# Side-chain swaps in a minibinder against a bacterial association-domain protein

The target is a bacterial protein containing a calcium/calmodulin-dependent protein kinase II association domain, and the sequence here may cover just one domain.

Target sequence: MEKEITALFDVWNKALQTGDPNKVAELYEYNAILLPTVSNKVRHNHDEIADYFVTFLAKKPVGKIDEGNVRTFGDIAINSGVYTFTFEDGSAVTARFTYVYRWNGQDWKIIEHHSSAMPEK

The binder is a 70-residue minibinder that starts as: QNSQYKIRPEEYDDLNAKQVRRVLDYYLRKRARRKANGVPESKDLTALIAFVKAVLAAKEAADAARRLHQ

Structure prediction before any mutation:
Amino acid sequence: MEKEITALFDVWNKALQTGDPNKVAELYEYNAILLPTVSNKVRHNHDEIADYFVTFLAKKPVGKIDEGNVRTFGDIAINSGVYTFTFEDGSAVTARFTYVYRWNGQDWKIIEHHSSAMPEK
Amino acid sequence: QNSQYKIRPEEYDDLNAKQVRRVLDYYLRKRARRKANGVPESKDLTALIAFVKAVLAAKEAADAARRLHQ
């Protein structure tokens, strides 16, 4: 279970690398909530989620989990921790994250995603 | 009511011209798909496209100026 939930990040990370914001949004439930690090606007649906990712994907990010903490509660799984993205220009950003996944009978889908800046720099 | 196409100029600060062009291409395709599907024109999307075009022009001009200075 922990390995399966951790692997969902790899799927999401590969979707980022397609360069297509809609491919990323497909991993979210239709009514998922995204609270992104660098936007004050909460994202409530696929269209809004895809639009957030347009500028992010333009930098060709590749992510890596630095610390993951997987917990499972029936059809809900939560992964919380710290990840780092590297970009095509060699720069990097580290942030704290929470992914909440729900099993829909066929796939785990993201229903909540929060990413926040590291408070200590 | 908040528009999903709200202009956030700070998101473009760390993008180079090639990356801004990727953003522009995405929104141009989105507008084209909306028009093909009969979705009414969004004034906010049109304004965002104009903003991204202006950012691209500024990035290209800055690149050209740096080449002359080198």
């Amino acid at each position: 279970m922990e390995k399966e939930i951790t692997a969902l990040f790899d799927v999401w990370n590969k979707a980022l690398q397609t360069g297509d914001p809609n491919k990323v949004a497909e991993l979210y439930e239709y009514n998922a909530i995204l609270l992104p690090t660098v936007s004050n606007k909460v994202r409530h649906n696929h269209d809004e989620i895809a639009d957030y990712f347009v500028t992010f994907l333009a930098k060709k990010p590749v992510g890596k989990i630095d610390e993951g903490n997987v917990r499972t509660f029936g059809d809900i799984a939560i992964n919380s921790g710290v990840y780092t993205f590297t970009f095509e220009d060699g720069s990097a950003v580290t942030a704290r994250f929470t992914y909440v996944y729900r099993w829909n009978g066929q796939d785990w889908k993201i229903i909540e995603h929060h990413s926040s800046a590291m408070p200590e720099k | 009511q908040n528009s999903q196409y709200k202009i956030r100029p700070e998101e473009y600060d760390d993008l180079n011209a090639k990356q801004v062009r990727r953003v522009l291409d995405y929104y141009l395709r989105k507008r084209a798909r909306r028009k093909a599907n009969g979705v009414p024109e969004s004034k906010d999307l049109t304004a965002l496209i104009a903003f991204v075009k202006a950012v691209l022009a500024a990035k290209e001009a800055a690149d050209a100026a740096r080449r002359l200075h080198q």

The target's site is a helical stretch from Asp47 to Lys59, together with nearby Pro21 and loops carrying Ser39, Lys41, Arg43, Lys60 and Glu88. Each step changes the best design so far and is compared with it. Nothing is measured in a lab: the structures are predicted, and each effect is judged from the computed interface.

## 1. R22K

R22K, in the binder's second helix, is predicted to destabilize the complex. Arg22 rests against the target's Ala58 and Lys60, hydrogen-bonds to the Ala58 backbone and forms a salt bridge with Glu88. Lysine keeps the charge but holds none of these contacts, which suggests that arginine's reach and branched tip matter. Arg22 stays.

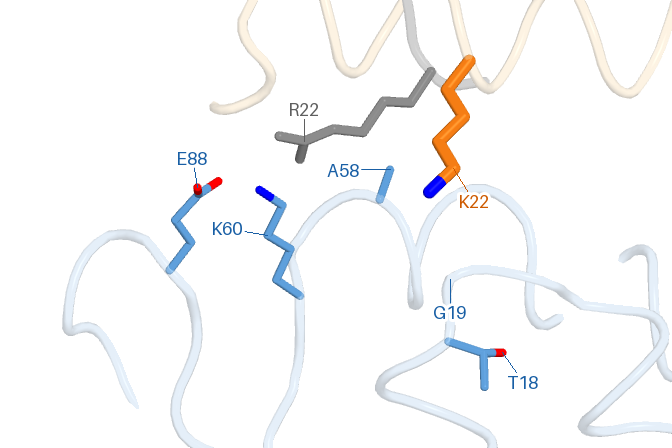
R22K near target Ala58, Lys60 and Glu88, with the old side chain gray, the new one orange and target residues blue. Throughout, dashed lines are the polar contacts of just the one model drawn; the text follows the consensus of the predictions, so the two can differ.

## 2. D14Q and Y26I

Together, D14Q and Y26I are predicted to destabilize the complex. In a binder loop, Asp14 pairs with the target's Lys59, which glutamine only grazes. In the second helix, isoleucine meets target Pro21 and Val54, as Tyr26 does. The lost salt bridge or the lost ring could be responsible, and neither swap is kept.

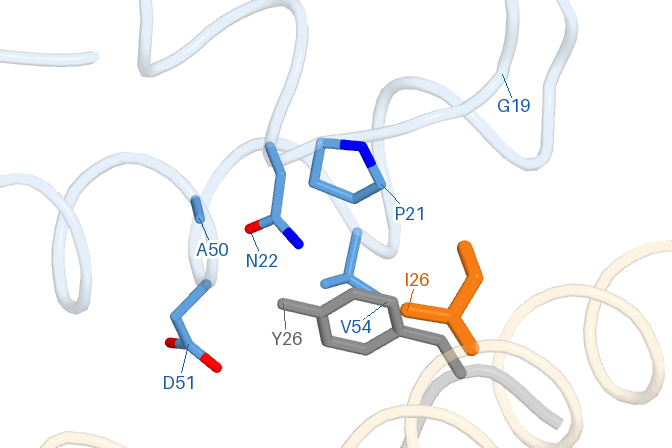
Y26I beside target Pro21, Asn22 and Val54.

## 3. Q4Y

Q4Y leaves predicted stability about the same. In the binder's opening loop, Gln4 lies against the target's Asp47, whereas tyrosine leans on Glu48. One contact seems to replace another of similar worth, so Gln4 remains.

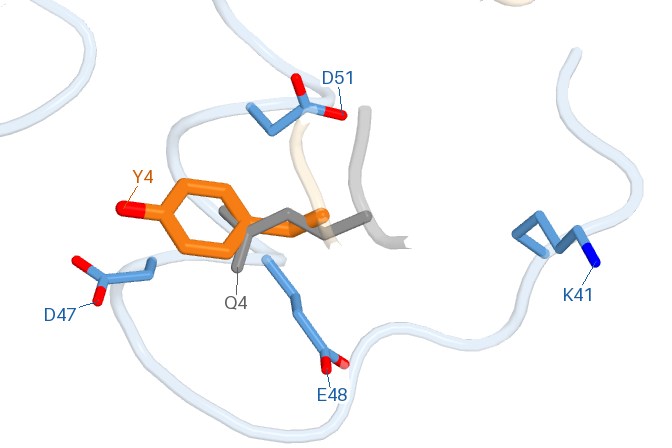
Q4Y among target Lys41, Asp47, Glu48 and Asp51.

## 4. S3A and R22E

With S3A and R22E, the complex is predicted to be about as stable as before. Binder position 3 skims the target's Lys41 either way. Glu22 gives up arginine's contacts but forms a salt bridge with target Lys60, turning a like-charge pairing into an attraction. That may offset the loss, though the swaps are not separated. Neither goes forward.

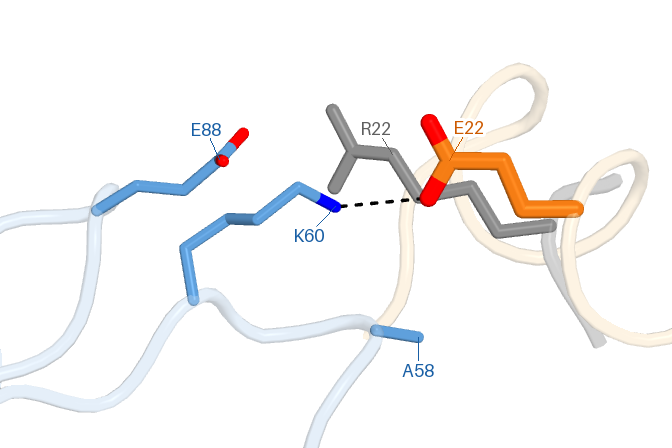
R22E with target Ala58, Lys60 and Glu88.

## 5. D14G and V23E

The pair D14G and V23E is predicted to destabilize the complex severely. No reliable bound arrangement emerges, so only the old contacts can guide us. Glycine removes the binder's salt bridge to target Lys59. Val23, in the second helix, sits against target Val54 and Thr55, where a charged glutamate would probably be costly to bury. Both swaps are dropped.

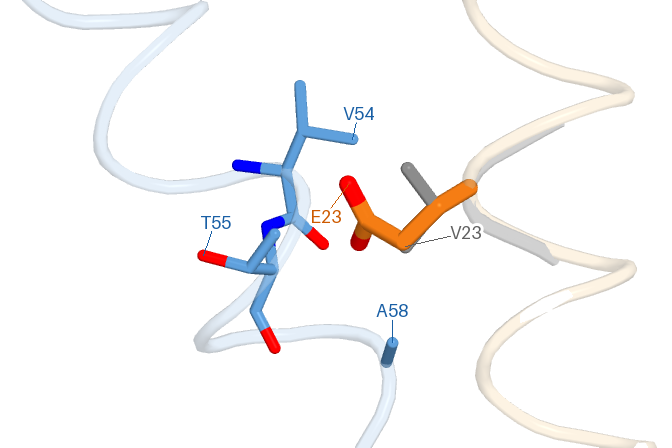
V23E laid onto the earlier design's pose, near target Val54, Thr55 and Ala58.

## 6. R22G

The prediction for R22G is a destabilized complex. Glycine has no side chain to reach the target's Ala58, Lys60 or Glu88. The binder's Leu15 and Gln19 gain contacts with Ala58, apparently without making up the difference. Position 22 seems to benefit from a side chain that engages a charged neighbour, and arginine stays.

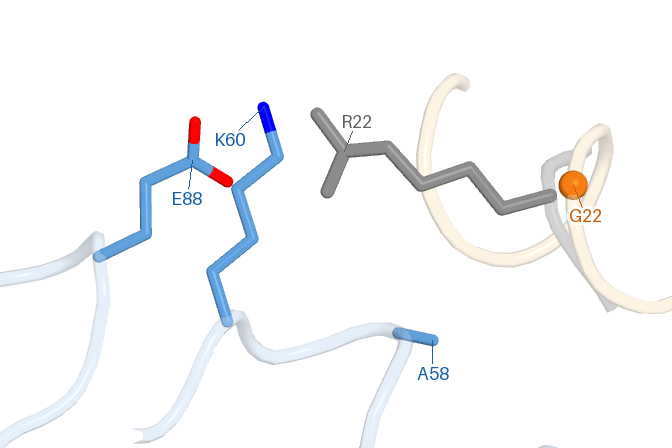
R22G facing target Ala58, Lys60 and Glu88.

## 7. D14A

D14A makes no appreciable difference to predicted stability and is not kept. Alanine loses the salt bridge to target Lys59, so that pairing appears dispensable. This shifts suspicion toward Y26I in step 2 and V23E in step 5, although glutamine and glycine need not behave like alanine.

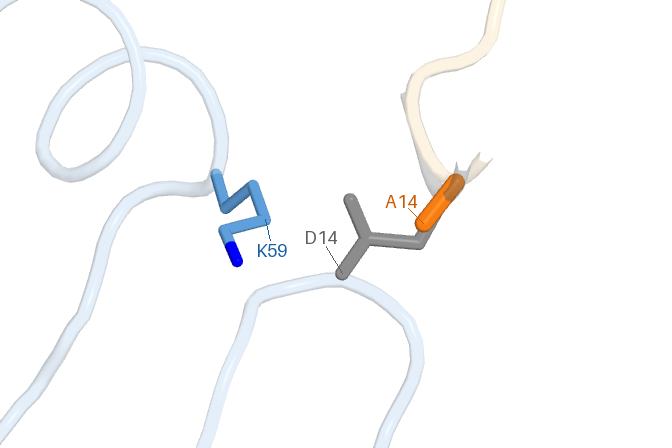
D14A next to target Lys59.

## 8. R8Y

R8Y is predicted to stabilize the complex. In the binder's opening loop, Arg8 lies against target Lys41 with its positive charge close to Arg43. Tyrosine rests on both, probably relieving repulsion while offering their long side chains a flat ring. Two hydrogen bonds also appear, from the binder's Tyr5 backbone to target Asp51 and from the binder's Glu11 to target Ser39. This becomes the best design so far.

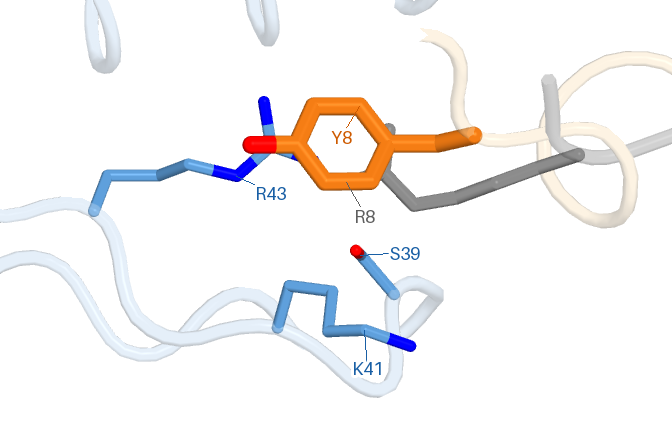
R8Y beside target Ser39, Lys41 and Arg43.

## 9. S3V

The swap S3V is predicted to destabilize the complex. The binder's Ser3 hydrogen-bonds to target Glu48, while valine bonds through its backbone to Lys41. The loop's other contacts shift too: some are gained, but Gln4 leaves target Asp47 and Tyr5 loses its backbone bond to Asp51. The earlier arrangement seems to fit better, and Ser3 stays.

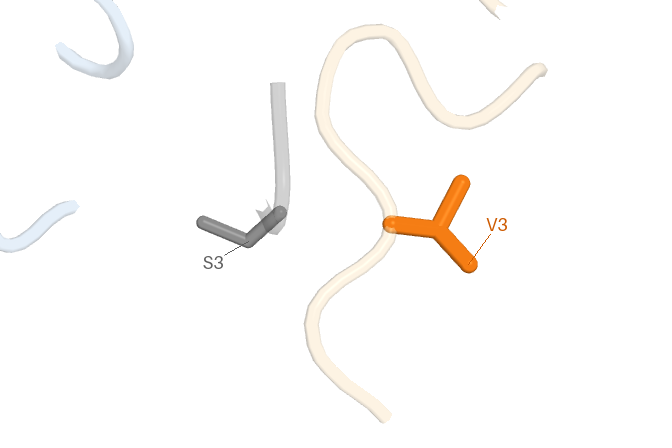
S3V with the old binder laid onto the new pose and no target residue close enough to draw.

## 10. K6T and A54R

Combining K6T with A54R is predicted to stabilize the complex. Lys6, in the binder's opening loop, only brushes target Asp51, and threonine makes no lasting contact. Binder position 54, in the third helix, has no stable target partner before or after. The contacts do not explain the gain, and neither swap can be credited alone. Both join Tyr8 in the best design so far.

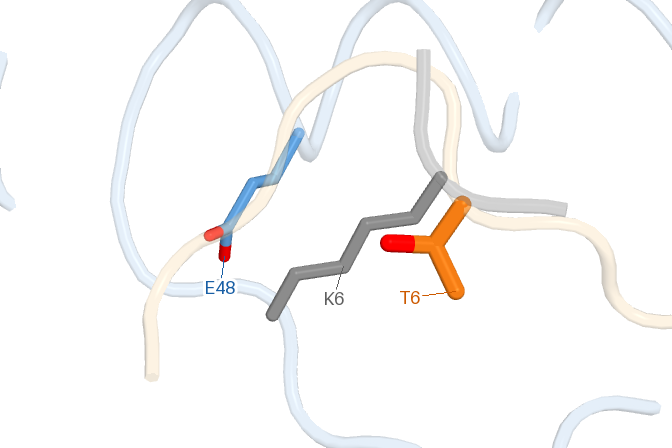
K6T near target Glu48.

## 11. Y8Q and Y26M

Y8Q with Y26M gives a predicted destabilization. The binder's Gln8 still touches target Lys41 but not Arg43, while Met26 keeps contact with target Pro21 and Val54. Binder Ser3 and Tyr5 lose their backbone hydrogen bonds, although Glu10 gains bonds to target Asn40. Either missing ring could matter, and both tyrosines stay.

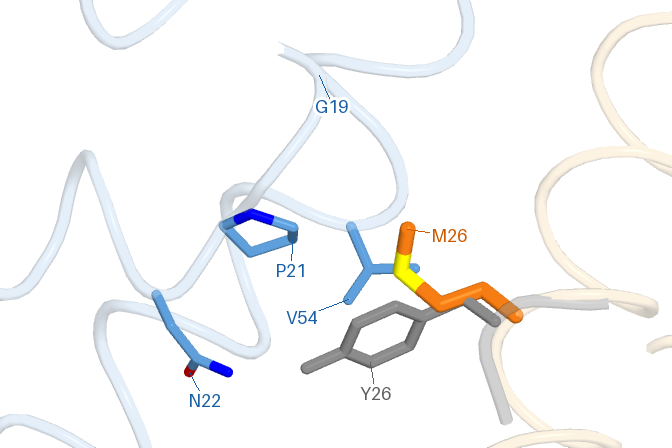
Y26M beside target Pro21, Asn22 and Val54.

## 12. E10D

In the binder's first helix, E10D is predicted to destabilize the complex. Glu10 only just reaches the target's Val38 and Asn40, and the shorter aspartate holds no contact. So marginal an interaction hardly explains the result. Glu10 is retained.

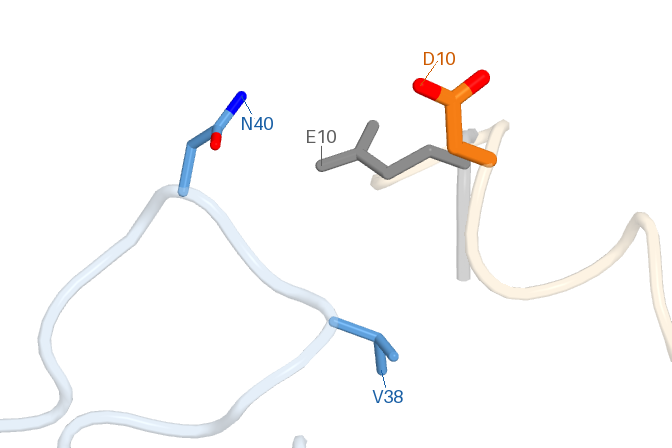
E10D near target Val38 and Asn40.

## 13. E11L and Y27V

For E11L and Y27V, the predicted destabilization is large. In the best design so far, Glu11 hydrogen-bonds to target Ser39 and Thr55 and forms a salt bridge with Arg43. Leucine nestles against Val38, Tyr52 and Thr55 but cannot make those polar links. The binder's Tyr27 bonds to target Asp51 and touches Val54, and the shorter valine loses both. Binder Ser3 and Tyr5 also lose their backbone bonds. The damage cannot be divided between the swaps, and both are discarded.

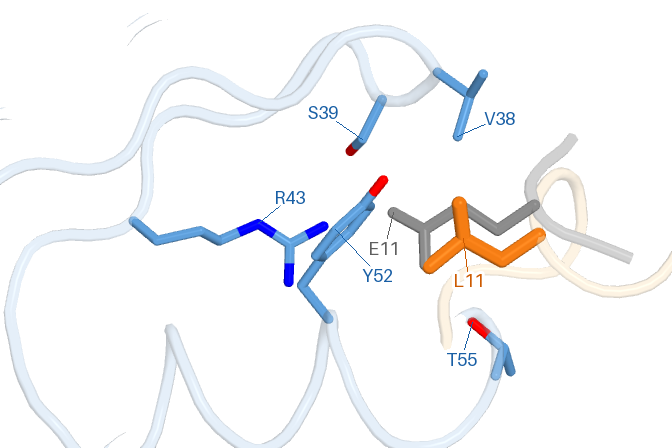
E11L among target Val38, Ser39, Arg43, Tyr52 and Thr55.

## 14. T6P and K43P

T6P and K43P together are predicted to destabilize the complex. Neither binder position has a lasting target contact, yet Ser3, Gln4 and Tyr5 lose their holds on target Glu48, Asp47 and Asp51. Proline restricts the backbone and lacks an amide hydrogen, so it may reshape the opening loop at position 6 or disturb the third helix at 43. Neither is kept.

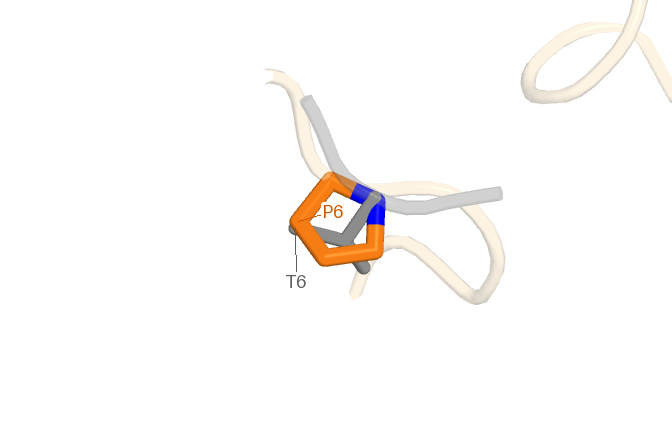
T6P, with no target residue near enough to draw.

## 15. Q4Y and V23Q

Pairing Q4Y with V23Q is predicted to destabilize the complex greatly. The binder can no longer be placed with confidence. Because Q4Y alone is neutral in the starting design, the likelier cause is polar glutamine replacing valine against target Val54 and Thr55. Both swaps are set aside.

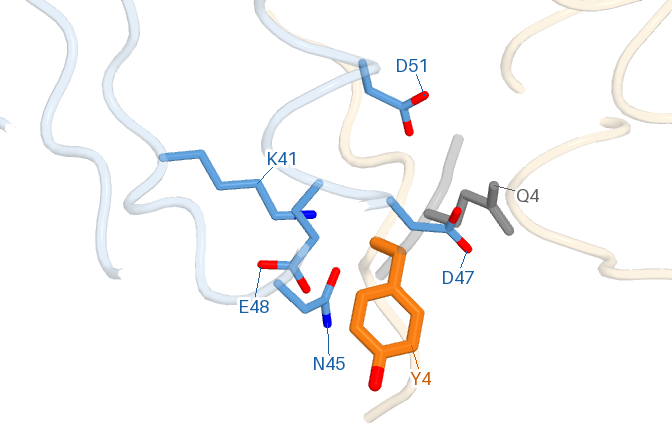
Q4Y near target Asn45, Asp47, Glu48 and Asp51.

## 16. Q4N and V23F

Q4N and V23F sharply destabilize the predicted complex, again leaving its arrangement uncertain. Phenylalanine is nonpolar like valine but may be too bulky for the space beside target Val54 and Thr55. Shortening the binder's Gln4, which touches target Asp47, could also contribute. Neither swap goes forward.

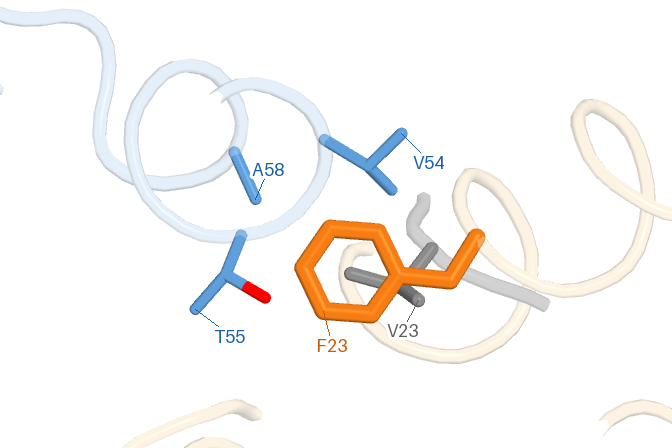
V23F with target Val54, Thr55 and Ala58.

## 17. L15D

L15D is predicted to destabilize the complex strongly. Leu15, in the loop between the binder's first two helices, lies against target Lys59, while the aspartate variant finds no dependable position on the target. Although aspartate complements lysine's charge, this spot appears to need nonpolar contact with its hydrocarbon stem. Leucine may also support the binder's own fold, and it stays.

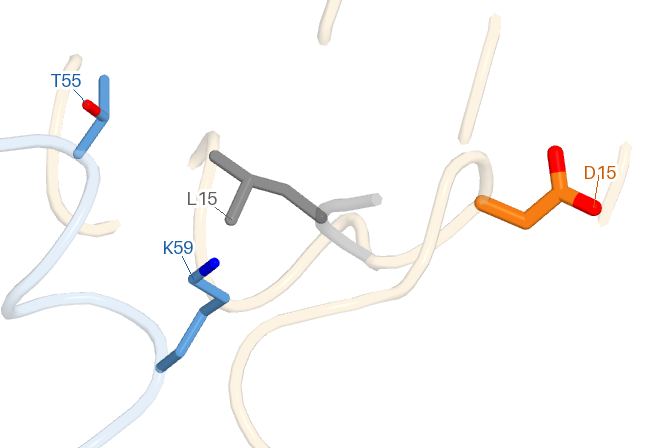
L15D laid onto the earlier design's pose, near target Thr55 and Lys59.

## What this target wants from a binder

The best design overall comes from step 10 and carries K6T, R8Y and A54R. Its complex is predicted to be far more stable than that of the starting design.

Final sequence: QNSQYTIYPEEYDDLNAKQVRRVLDYYLRKRARRKANGVPESKDLTALIAFVKRVLAAKEAADAARRLHQ

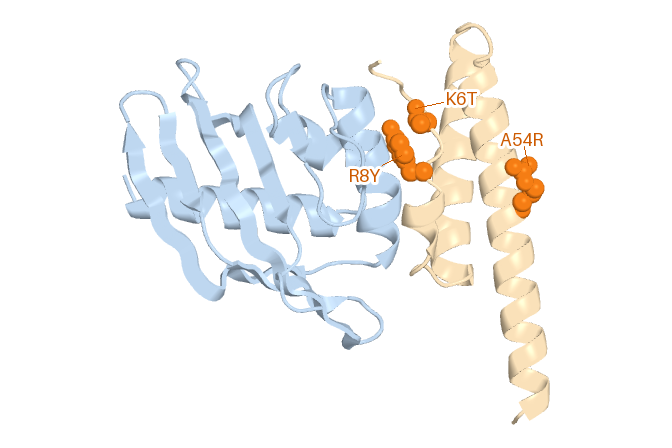
The final complex, with the target pale blue, the binder pale orange and side chains that differ from the start as orange spheres.

The predictions favor nonpolar binder side chains along the target's helix: Leu15 against Lys59 and, judging from paired swaps, a compact Val23 against Val54 and Thr55. Beside the target's positive Lys41 and Arg43, they prefer tyrosine to arginine at binder position 8. Position 22 does best with a salt bridge, whether from arginine to target Glu88 or apparently from glutamate to Lys60, whereas the bridge from Asp14 seems optional.

They also favor keeping the binder's Ser3 and Glu10 and, on paired evidence only, the polar network of Glu11 and the rings of Tyr26 and Tyr27. Thr6 and Arg54 help as a pair, for unclear reasons. The predictions argue against aspartate at 15, lysine or glycine at 22, charged, polar or bulky residues at 23, and prolines at 6 and 43 together.